Nanobody replacements against a Streptomyces recombinase family protein

The nanobody studied here covers a mostly helical surface of a Streptomyces recombinase family protein, where hydrophobic side chains mix with polar and acidic ones. All structures and binding changes come from computation, and none has been measured.

The target sequence, which may be one domain of the protein, is: MTEQVHGYMRAYPGTPDDEIEADQERMRAWAVGRGWELVEVHEETAEGSLAALDELVEALGRTGARSVLVPSFQHLGTNLVLQAHLVDHLLWTRGAEVHSVGAPR

The starting nanobody is: QVQLVESGGGSAQPGGSLRLSCAVSGSELLFFSDGWFRQAPGKQRELVARIKDYDYTTNYADSVKGRFTISRDNGWNTVYLQSNSLKPEDSAVYYCNVLVVAIVDDEVVQYWGQGTQVTVSS

Here is the predicted structure of the unmutated complex.
């Protein structure tokens, strides 16, 4: 059985369409490379909104997926403490590990 | 580099106790949270217990509340799970998970242990 995963990214107004498409494709390619199925990508479309994060949390509960892909950890927040809080939250509330598909370091 | 070493697993009788340990080695780490997951054959990995490094808040799965206690020794970078009143349903591979901020690399990192088997006879 193919492991199912979700994506999460920010796609605020003003972001070039090709940048959004590149992030989506990077997550898809990363999932394919591991034999995983990227079933849904949740996109924040308004600055300051957490609506897509809430949708992600609900979807993880529904699907039981154990992995979330992001283009980079900066999509979770602009500082390391916020990023750590969200990574911790997803793991301990849904059992879902977050993977950054961008540059590793 | 970071290394997690889990120990303390093994066999127990119903009502018995085991103390699991997860020792973390590495330098320039800011620990954010530590905890334990477990996975029984044919089941999904599940949360057992978590402790946050910055305020020592703990969380437990309902199935282990009152029986298991998580604690941390900052001097040895070791997190413990004291598992009392063990039941056959507690049989699983237990995994340590550590969330850190790697100061040198300026990034958030999770580490998983290799797993340690706990078997409670039926």
């Amino acid at each position: 059985m193919t492991e199912q995963v979700h994506g999460y990214m920010r796609a605020y107004p003003g972001t070039p369409d090709d940048e959004i498409e590149a992030d989506q494709e990077r997550m898809r390619a990363w999932a394919v490379g591991r034999g995983w199925e990227l079933v849904e990508v949740h996109e924040e479309t308004a600055e300051g909104s957490l609506a897509a994060l809430d949708e992600l949390v609900e979807a993880l509960g529904r699907t039981g997926a154990r992995s979330v892909l992001v283009p980079s950890f900066q999509h979770l927040g602009t500082n390391l403490v916020l990023q750590a809080h969200l990574v911790d939250h997803l793991l301990w509330t849904r059992g879902a590990e977050v993977h950054s598909v961008g540059a590793p370091r | 580099q970071v290394q997690l070493v889990e120990s303390g697993g093994g066999s127990a009788q119903p009502g018995g106790s085991l103390r699991l340990s997860c020792a973390v080695s590495g330098s320039e780490l800011l620990f954010f949270s530590d905890g334990w997951f477990r996975q029984a054959p044919g089941k999904q990995r599940e949360l057992v217990a978590r402790i946050k490094d910055y305020d020592y808040t703990t969380n437990y799965a309902d199935s282990v509340k009152g029986r298991f206690t998580i604690s941390r020794d900052n001097g040895w970078n070791t997190v413990y799970l004291q598992s009392n009143s063990l039941k056959p349903e507690d049989s699983a591979v237990y995994y340590c998970n550590v969330l850190v901020v790697a100061i040198v690399d300026d990034e958030v990192v999770q580490y998983w242990g290799q797993g340690t088997q706990v078997t409670v006879s039926s």

Numbering runs sequentially along each chain, not by an antibody scheme. Every replacement is in the binder, and each mutant is made from and compared with the running best, initially the starting nanobody.

1. What does S33T/G35P/L99I do? The mutant is predicted to bind far more weakly and cannot be placed reliably on the target. In the starting design, S33 in CDR1 hydrogen-bonds to the target's D88, G35 grazes its W92, and L99 in CDR3 rests against its A84 and D88. Branching near the backbone at 33 and 99 could crowd the site, and proline could distort the strand at 35, but these effects cannot be separated.

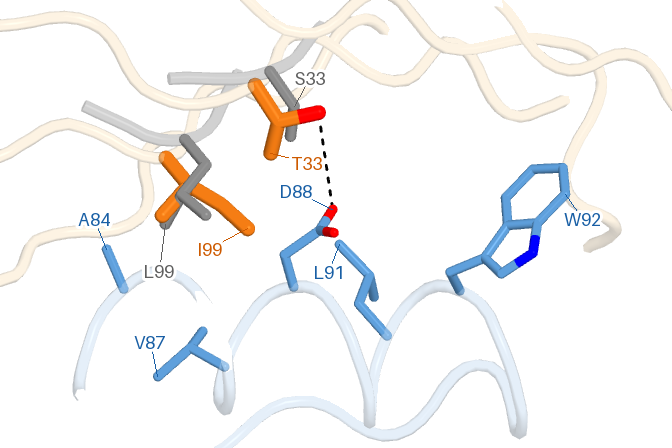
L99I and S33T are shown with target A84, V87, D88, L91 and W92, with old side chains gray, new ones orange and target residues blue. These views use one predicted model apiece and draw its polar contacts as dashes; the text goes by what most predictions agree on, which may be fewer bonds.

2. How does F32L/Y54S/L99F fare? Predicted binding is sharply reduced, with no dependable binding geometry. F32 in CDR1 ordinarily covers the target's A84, H85 and D88, and Y54 in CDR2 meets H85. Removing both rings while adding one at 99 may leave gaps in one place and crowding in another.

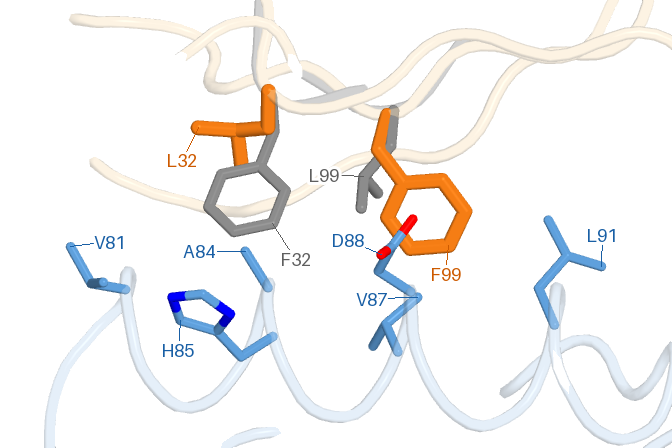
L99F and F32L are laid onto the earlier design's pose beside target A84, H85 and D88.

3. What follows from F32Y/A102L/Q110L? This mutant is predicted to bind more tightly and becomes the running best. Y32 keeps the phenylalanine's contacts and adds a hydrogen bond to the target's H85. In CDR3, L110 trades the glutamine's contact with target V87 for L91 and E97, while position 102 has no lasting contact before or after. The binder's R45 also gains a salt bridge to E97, and its D106 reaches the target's L80. The new hydrogen bond and the leucine pairing are both plausible contributors.

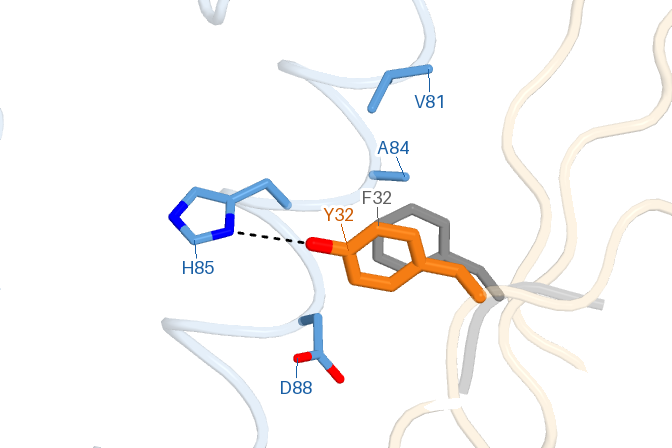
F32Y is shown with target V81, A84, H85 and D88.

4. What is the effect of S33F/G35S? It is predicted to destabilize the complex severely, and the model finds no trustworthy arrangement. Phenylalanine cannot make the serine's hydrogen bond to the target's D88, and serine adds a side chain where G35 lies close to target W92. Lost bonding or crowding could be responsible.

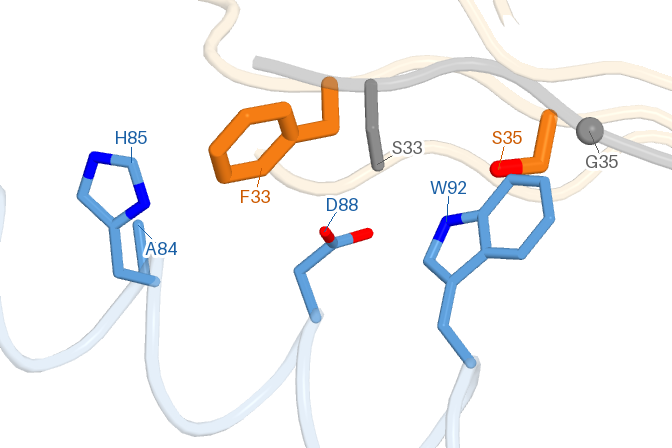
S33F and G35S are shown with target A84, H85, D88 and W92.

5. How does S33F/R50L/L99H/E107Q compare? It is expected to be a much weaker binder, again without a reliable placement. In the running best, R50 in CDR2 forms a salt bridge with the target's D88 and lies against its W92. Replacing both R50 and S33 with nonpolar residues would leave that carboxylate without its usual partners, which is probably costly. The mutant also puts a polar ring where L99 meets target A84, V87 and D88, and alters E107, which only brushes L80.

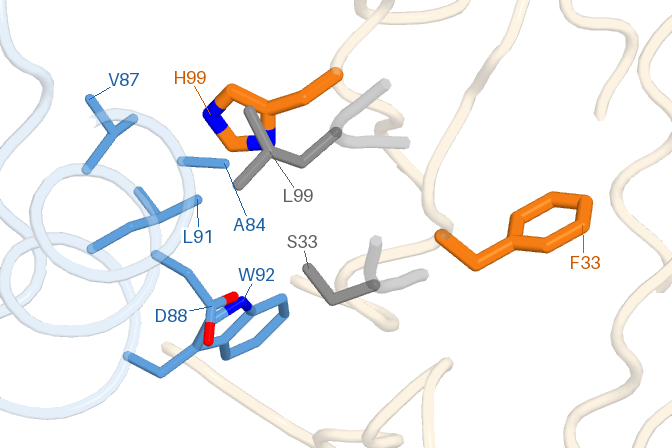
L99H and S33F are laid onto the earlier design's pose near target A84, V87 and D88.

6. What happens with K52L/Y54A in CDR2? Predicted binding is improved, and this mutant becomes the running best. K52 only skims the target's D88, and Y54 by now has no lasting contact. Neither new side chain engages the target, and the binder's R45 loses its salt bridge to target E97. The contacts do not explain the gain.

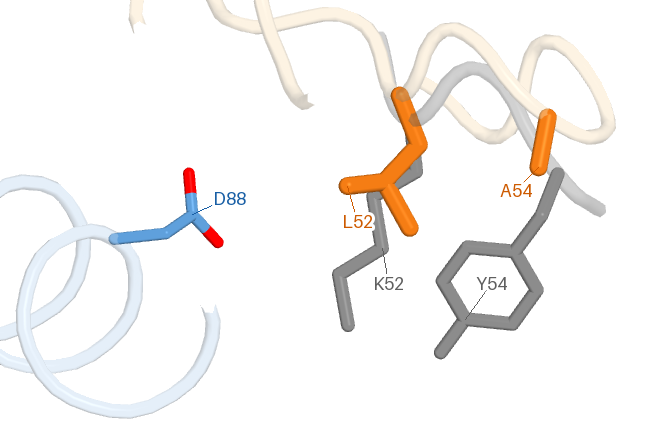
K52L and Y54A are shown with target D88.

7. How does CDR3 respond to L99M/D106I/V108Y? The mutant is predicted to bind much more weakly, and its position on the target is uncertain. Beforehand, V108 nestles among the target's F73, L80, Q83 and A84, with L99 and D106 on the same helix. Tyrosine may be too large for the valine's place, though the other replacements could matter as much.

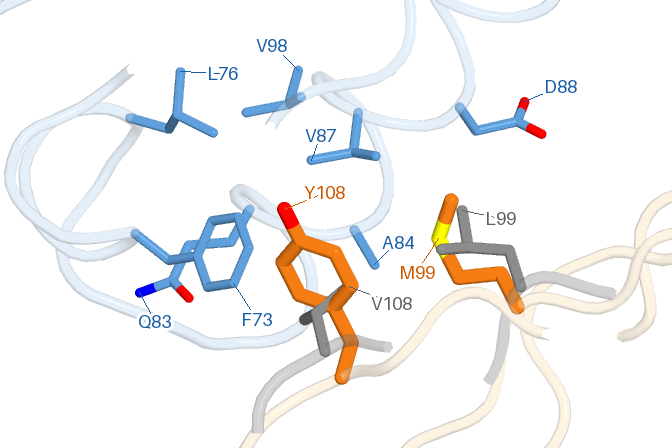
V108Y and L99M are shown near target F73, Q83, A84, V87 and D88.

8. What does Y32H/N59D/V108M/L110Y bring? Predicted binding falls steeply. H32 keeps the tyrosine's neighbors but loses the hydrogen bond to target H85. In CDR2, D59 barely reaches the target's W92, which N59 lay against, and the binder's D106 leaves target L80. M108 and Y110 both add contact with target V87, the tyrosine hydrogen-bonding to its backbone, so extra contacts alone do not ensure a better prediction.

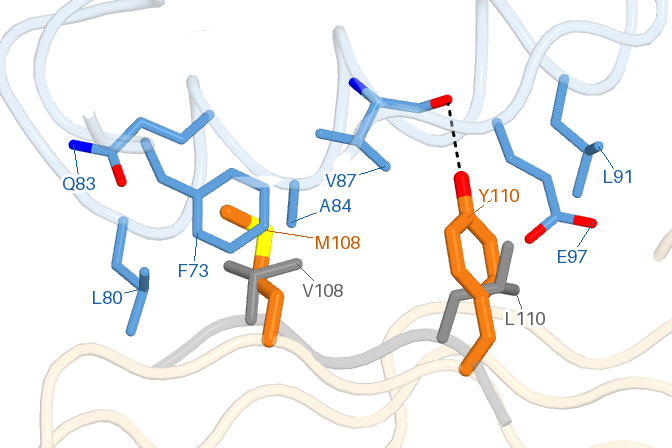
V108M and L110Y are shown near target F73, V87, L91 and E97.

9. What about Y32H/D106A/E107N? This is expected to be a weaker binder. H32 again sits against the target's A84, H85 and D88 without the hydrogen bond. A106 has a fainter contact with target L80 than the aspartate does, and N107 only grazes F73 and L80. The missing bond is a reasonable suspect, along with the looser hold on L80.

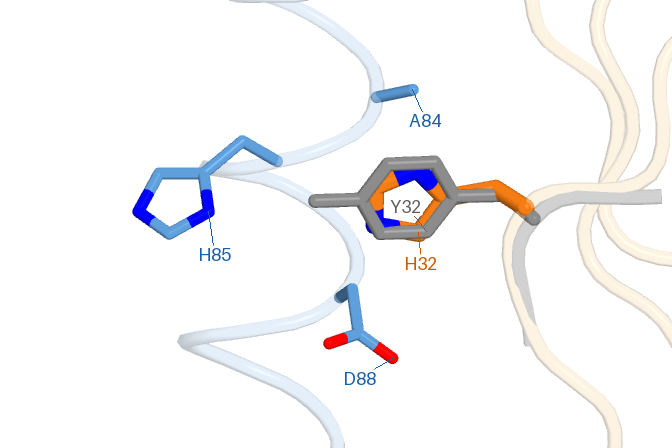
Y32H is shown with target A84, H85 and D88.

10. How does S33G/N97Q/D106G/V108F perform? It is predicted to destabilize the complex greatly, leaving no credible placement. The glycines remove the side chains that meet the target's D88 and L80, and phenylalanine brings a large ring to the site V108 fills. The binder's N97, lengthened here, only brushes target L91. Lost contacts, a looser loop and crowding are all possible causes.

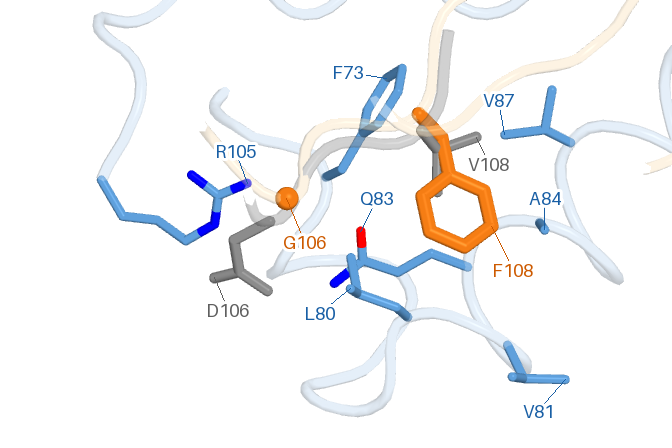
V108F and D106G are laid onto the earlier design's pose near target F73, L80, Q83 and A84.

11. What results from L52T/N59S? The mutant is predicted to bind more weakly. Position 52 has no lasting target contact with either side chain, and S59 meets the target's W92 just as N59 does. The contacts offer no clear reason for the decline.

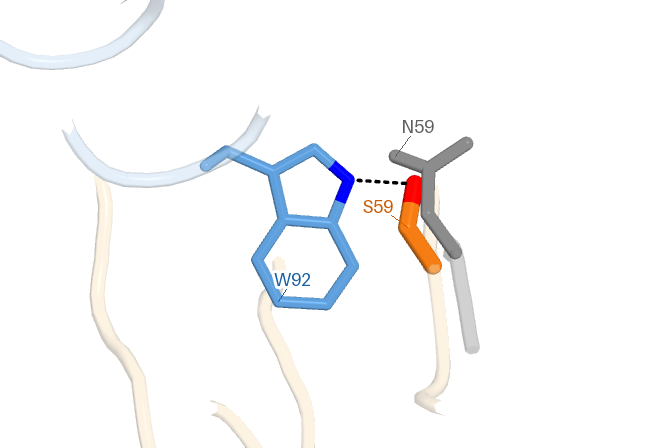
N59S is shown with target W92.

12. What does R50P/N59R/D105Y/L110Y do? Predicted binding is greatly reduced, and no reliable complex emerges. Proline cannot supply the salt bridge from R50 to the target's D88 and may disturb the backbone. The mutant also enlarges the side chains facing target W92 (position 59) and L91 (position 110), while D105 has no lasting contact to lose. The salt bridge is a likely factor, though it is not tested alone.

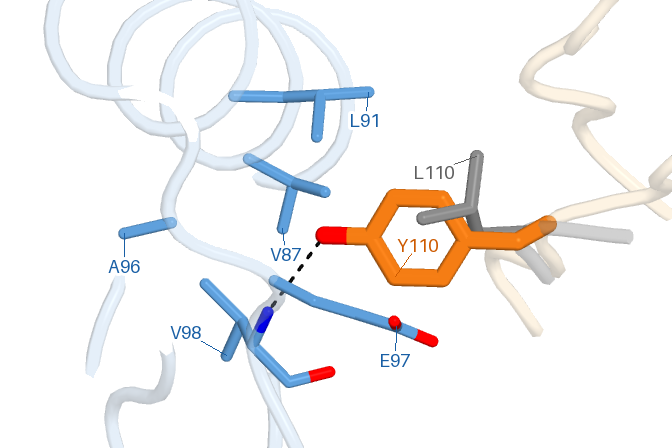
L110Y is shown near target V87, L91, E97 and V98.

13. How does Y32D/V101W/V108I/L110Y turn out? It is expected to be a far weaker binder. The nanobody shifts on the target: D32 loses the tyrosine's contacts, and L99 leaves target A84, V87 and D88. In CDR3, position 101 moves from the target's L80 to F73, Q83, A84 and V87, while I108 meets only F73 and V87. New hydrogen bonds, from Y110 to the target's V98 backbone and from the binder's D55 to H85, do not compensate. Repulsion between D32 and target D88, or the bulk of W101, may drive the shift.

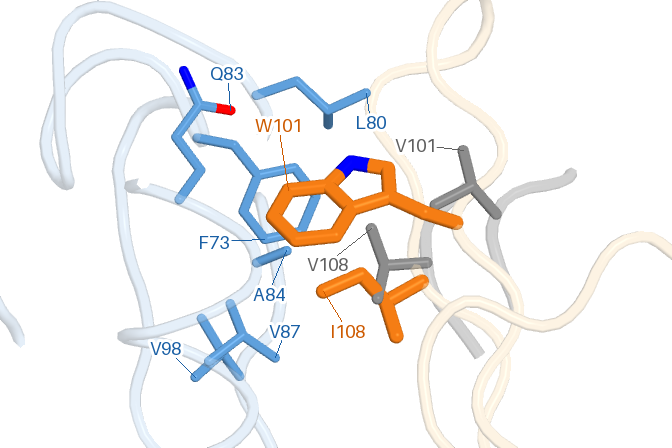
V108I and V101W are shown near target F73, Q83, A84 and V87, with the old binder laid onto the new pose.

14. What is the outcome of N97V/L110H? The mutant is predicted to bind more weakly. The binder's V97 rests on target W92, where the asparagine only skimmed L91, and V108 gains target V87. H110 keeps the leucine's contact with target L91 but loses E97. A polar ring may suit this spot less well than leucine, although the valine could also be responsible.

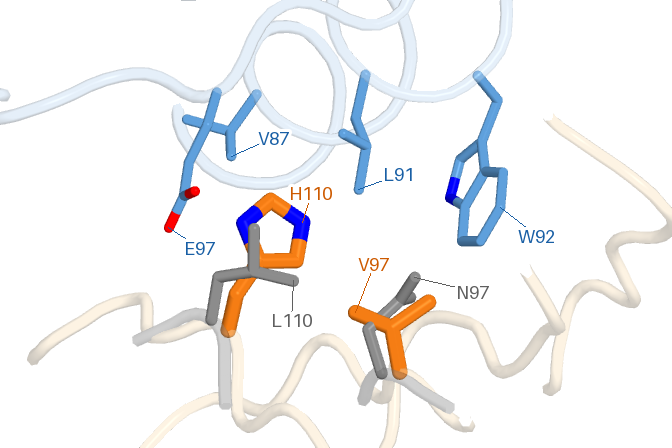
L110H and N97V are shown with target V87, L91, W92 and E97.

15. How does S33R/L52Q fare? It is predicted to destabilize the complex. R33 replaces the serine's hydrogen bond with a salt bridge to the target's D88, Q52 comes within grazing distance of D88, and the binder's Q44 reaches target R66. Since R50 already pairs with D88, a second arginine may add more bulk than benefit. The loss of L52, shared with mutant 11, could also contribute.

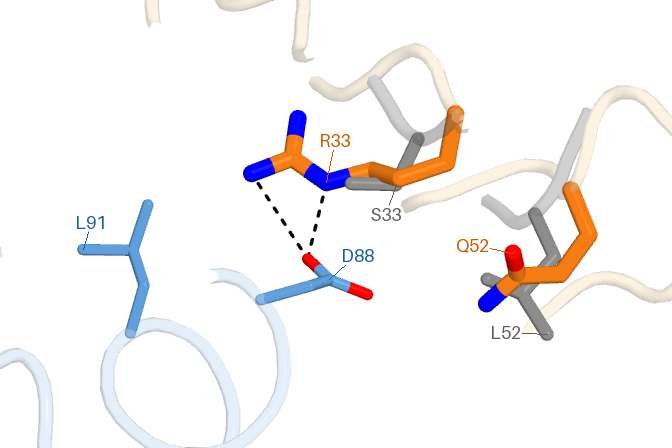
S33R and L52Q are shown with target D88 and L91.

16. What comes of E28T/L29G/V101I/E107A? This mutant is expected to be a stronger binder and becomes the running best. V101 meets only the target's L80, whereas I101 also reaches V81 and A84. Positions 28 and 29 in CDR1 stay clear of the target, and 107 still just brushes L80. Elsewhere, the binder's F37 gains target G95 and its R45 regains the salt bridge to E97, while D106 leaves L80. Fuller coverage of the hydrophobic patch may help, as may removing two negative charges near an acidic target.

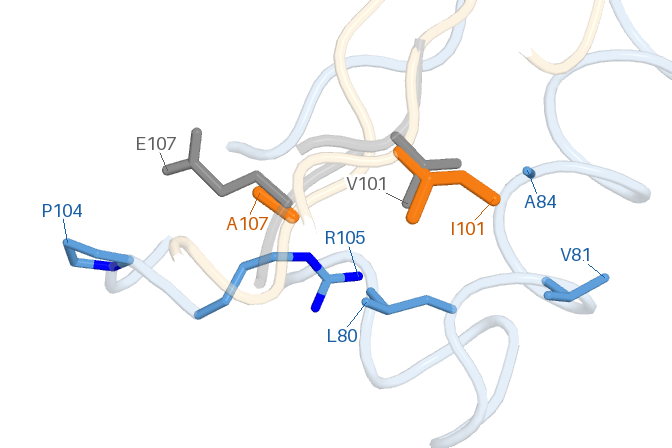
V101I and E107A are shown near target L80, V81 and A84.

17. What does S33W/L102G/I103V/L110I do? Predicted binding drops a long way. W33 still hydrogen-bonds to the target's D88 and also touches L91, but I110 gives up L91 and E97 and only grazes V87. Positions 102 and 103 lose their faint contact with target L80. The binder's F37, L99 and W112 lose target G95, D88 and E97 respectively, although its Q44 gains a hydrogen bond to R66. The large indole may wedge the surfaces apart, and isoleucine may have the wrong shape for 110.

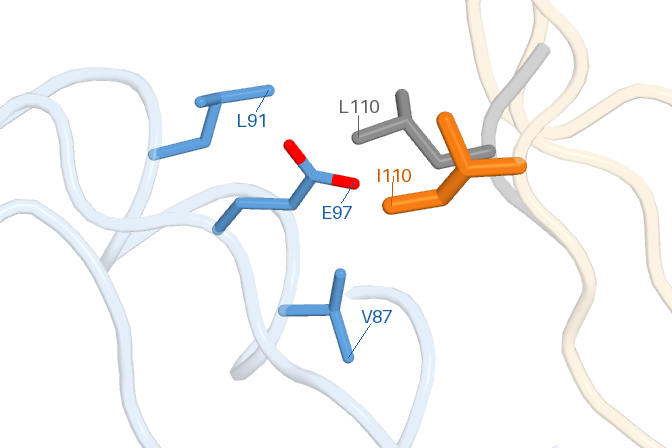
L110I is shown with target V87, L91 and E97.

18. How does Y32F/L110Y compare? The mutant is predicted to bind more weakly. F32 keeps the ring's contacts but loses the hydrogen bond to the target's H85. Y110 retains target L91 and E97, adds V87 and hydrogen-bonds to the V98 backbone, while the binder's F37 loses target G95. Together with mutants 3, 8 and 9, this suggests that the hydroxyl of Y32 is useful, although it is never changed alone.

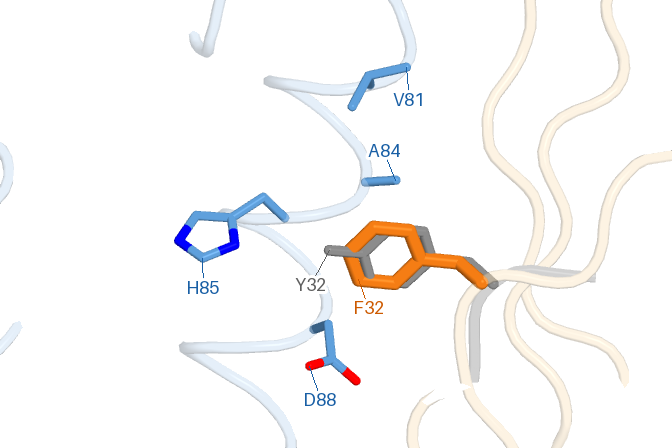
Y32F is shown with target V81, A84, H85 and D88.

19. What is the effect of N59M/I101W? It is expected to be a much weaker binder. M59 still meets the target's W92, and W101 touches L80, V81 and A84 just as the isoleucine does. The binder's F37 loses target G95, and its Q44 gains a hydrogen bond to R66. These small differences do not account for so large a drop, though tryptophan at 101 also appears in mutant 13 and may be too bulky.

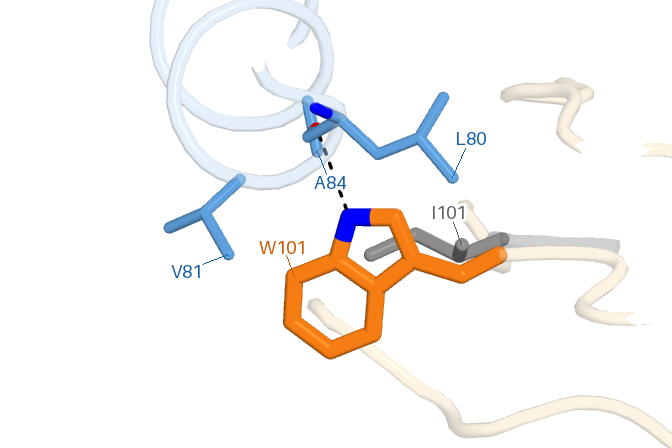
I101W is shown with target L80, V81 and A84.

The best design overall is mutant 16, which carries E28T/L29G/F32Y/K52L/Y54A/V101I/A102L/E107A/Q110L. It is predicted to bind far more tightly than the starting nanobody, with a confidently modelled interface.

Its sequence is: QVQLVESGGGSAQPGGSLRLSCAVSGSTGLFYSDGWFRQAPGKQRELVARILDADYTTNYADSVKGRFTISRDNGWNTVYLQSNSLKPEDSAVYYCNVLVILIVDDAVVLYWGQGTQVTVSS

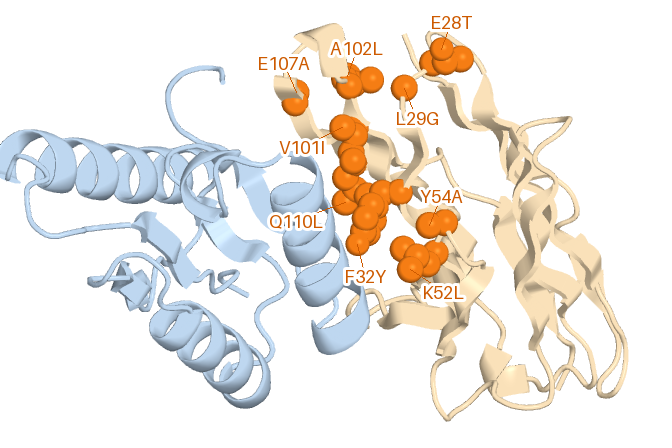
The whole final complex is shown with the target pale blue, the binder pale orange and the side chains that differ from the start as orange spheres.

Because replacements always come in groups, the preference at each position is an inference. Around the target's D88, the predictions favor a small hydrogen-bond donor at binder position 33 and an arginine at 50. Beside them, tyrosine at 32 covers the helix and bonds to target H85.

Along the target's hydrophobic stretch from F73 through L80, V81, A84 and V87 to L91, the predictions favor medium-sized aliphatic side chains in CDR3: L99, I101, V108 and L110. The binder's L47, R50 and N59 cover target W92, its F37 meets L91 and G95, and its R45 and W112 give target E97 polar partners. Binder Y54 appears dispensable, while L52 is favored over threonine and glutamine for reasons the contacts do not reveal.

The predictions argue against large aromatic rings at 33, 99, 101 and 108, an acid at 32, proline at 35 or 50, and any change that strips D88 of its partners. They favor a close fit over added bulk, since several mutants gain contacts and are still predicted to bind more weakly.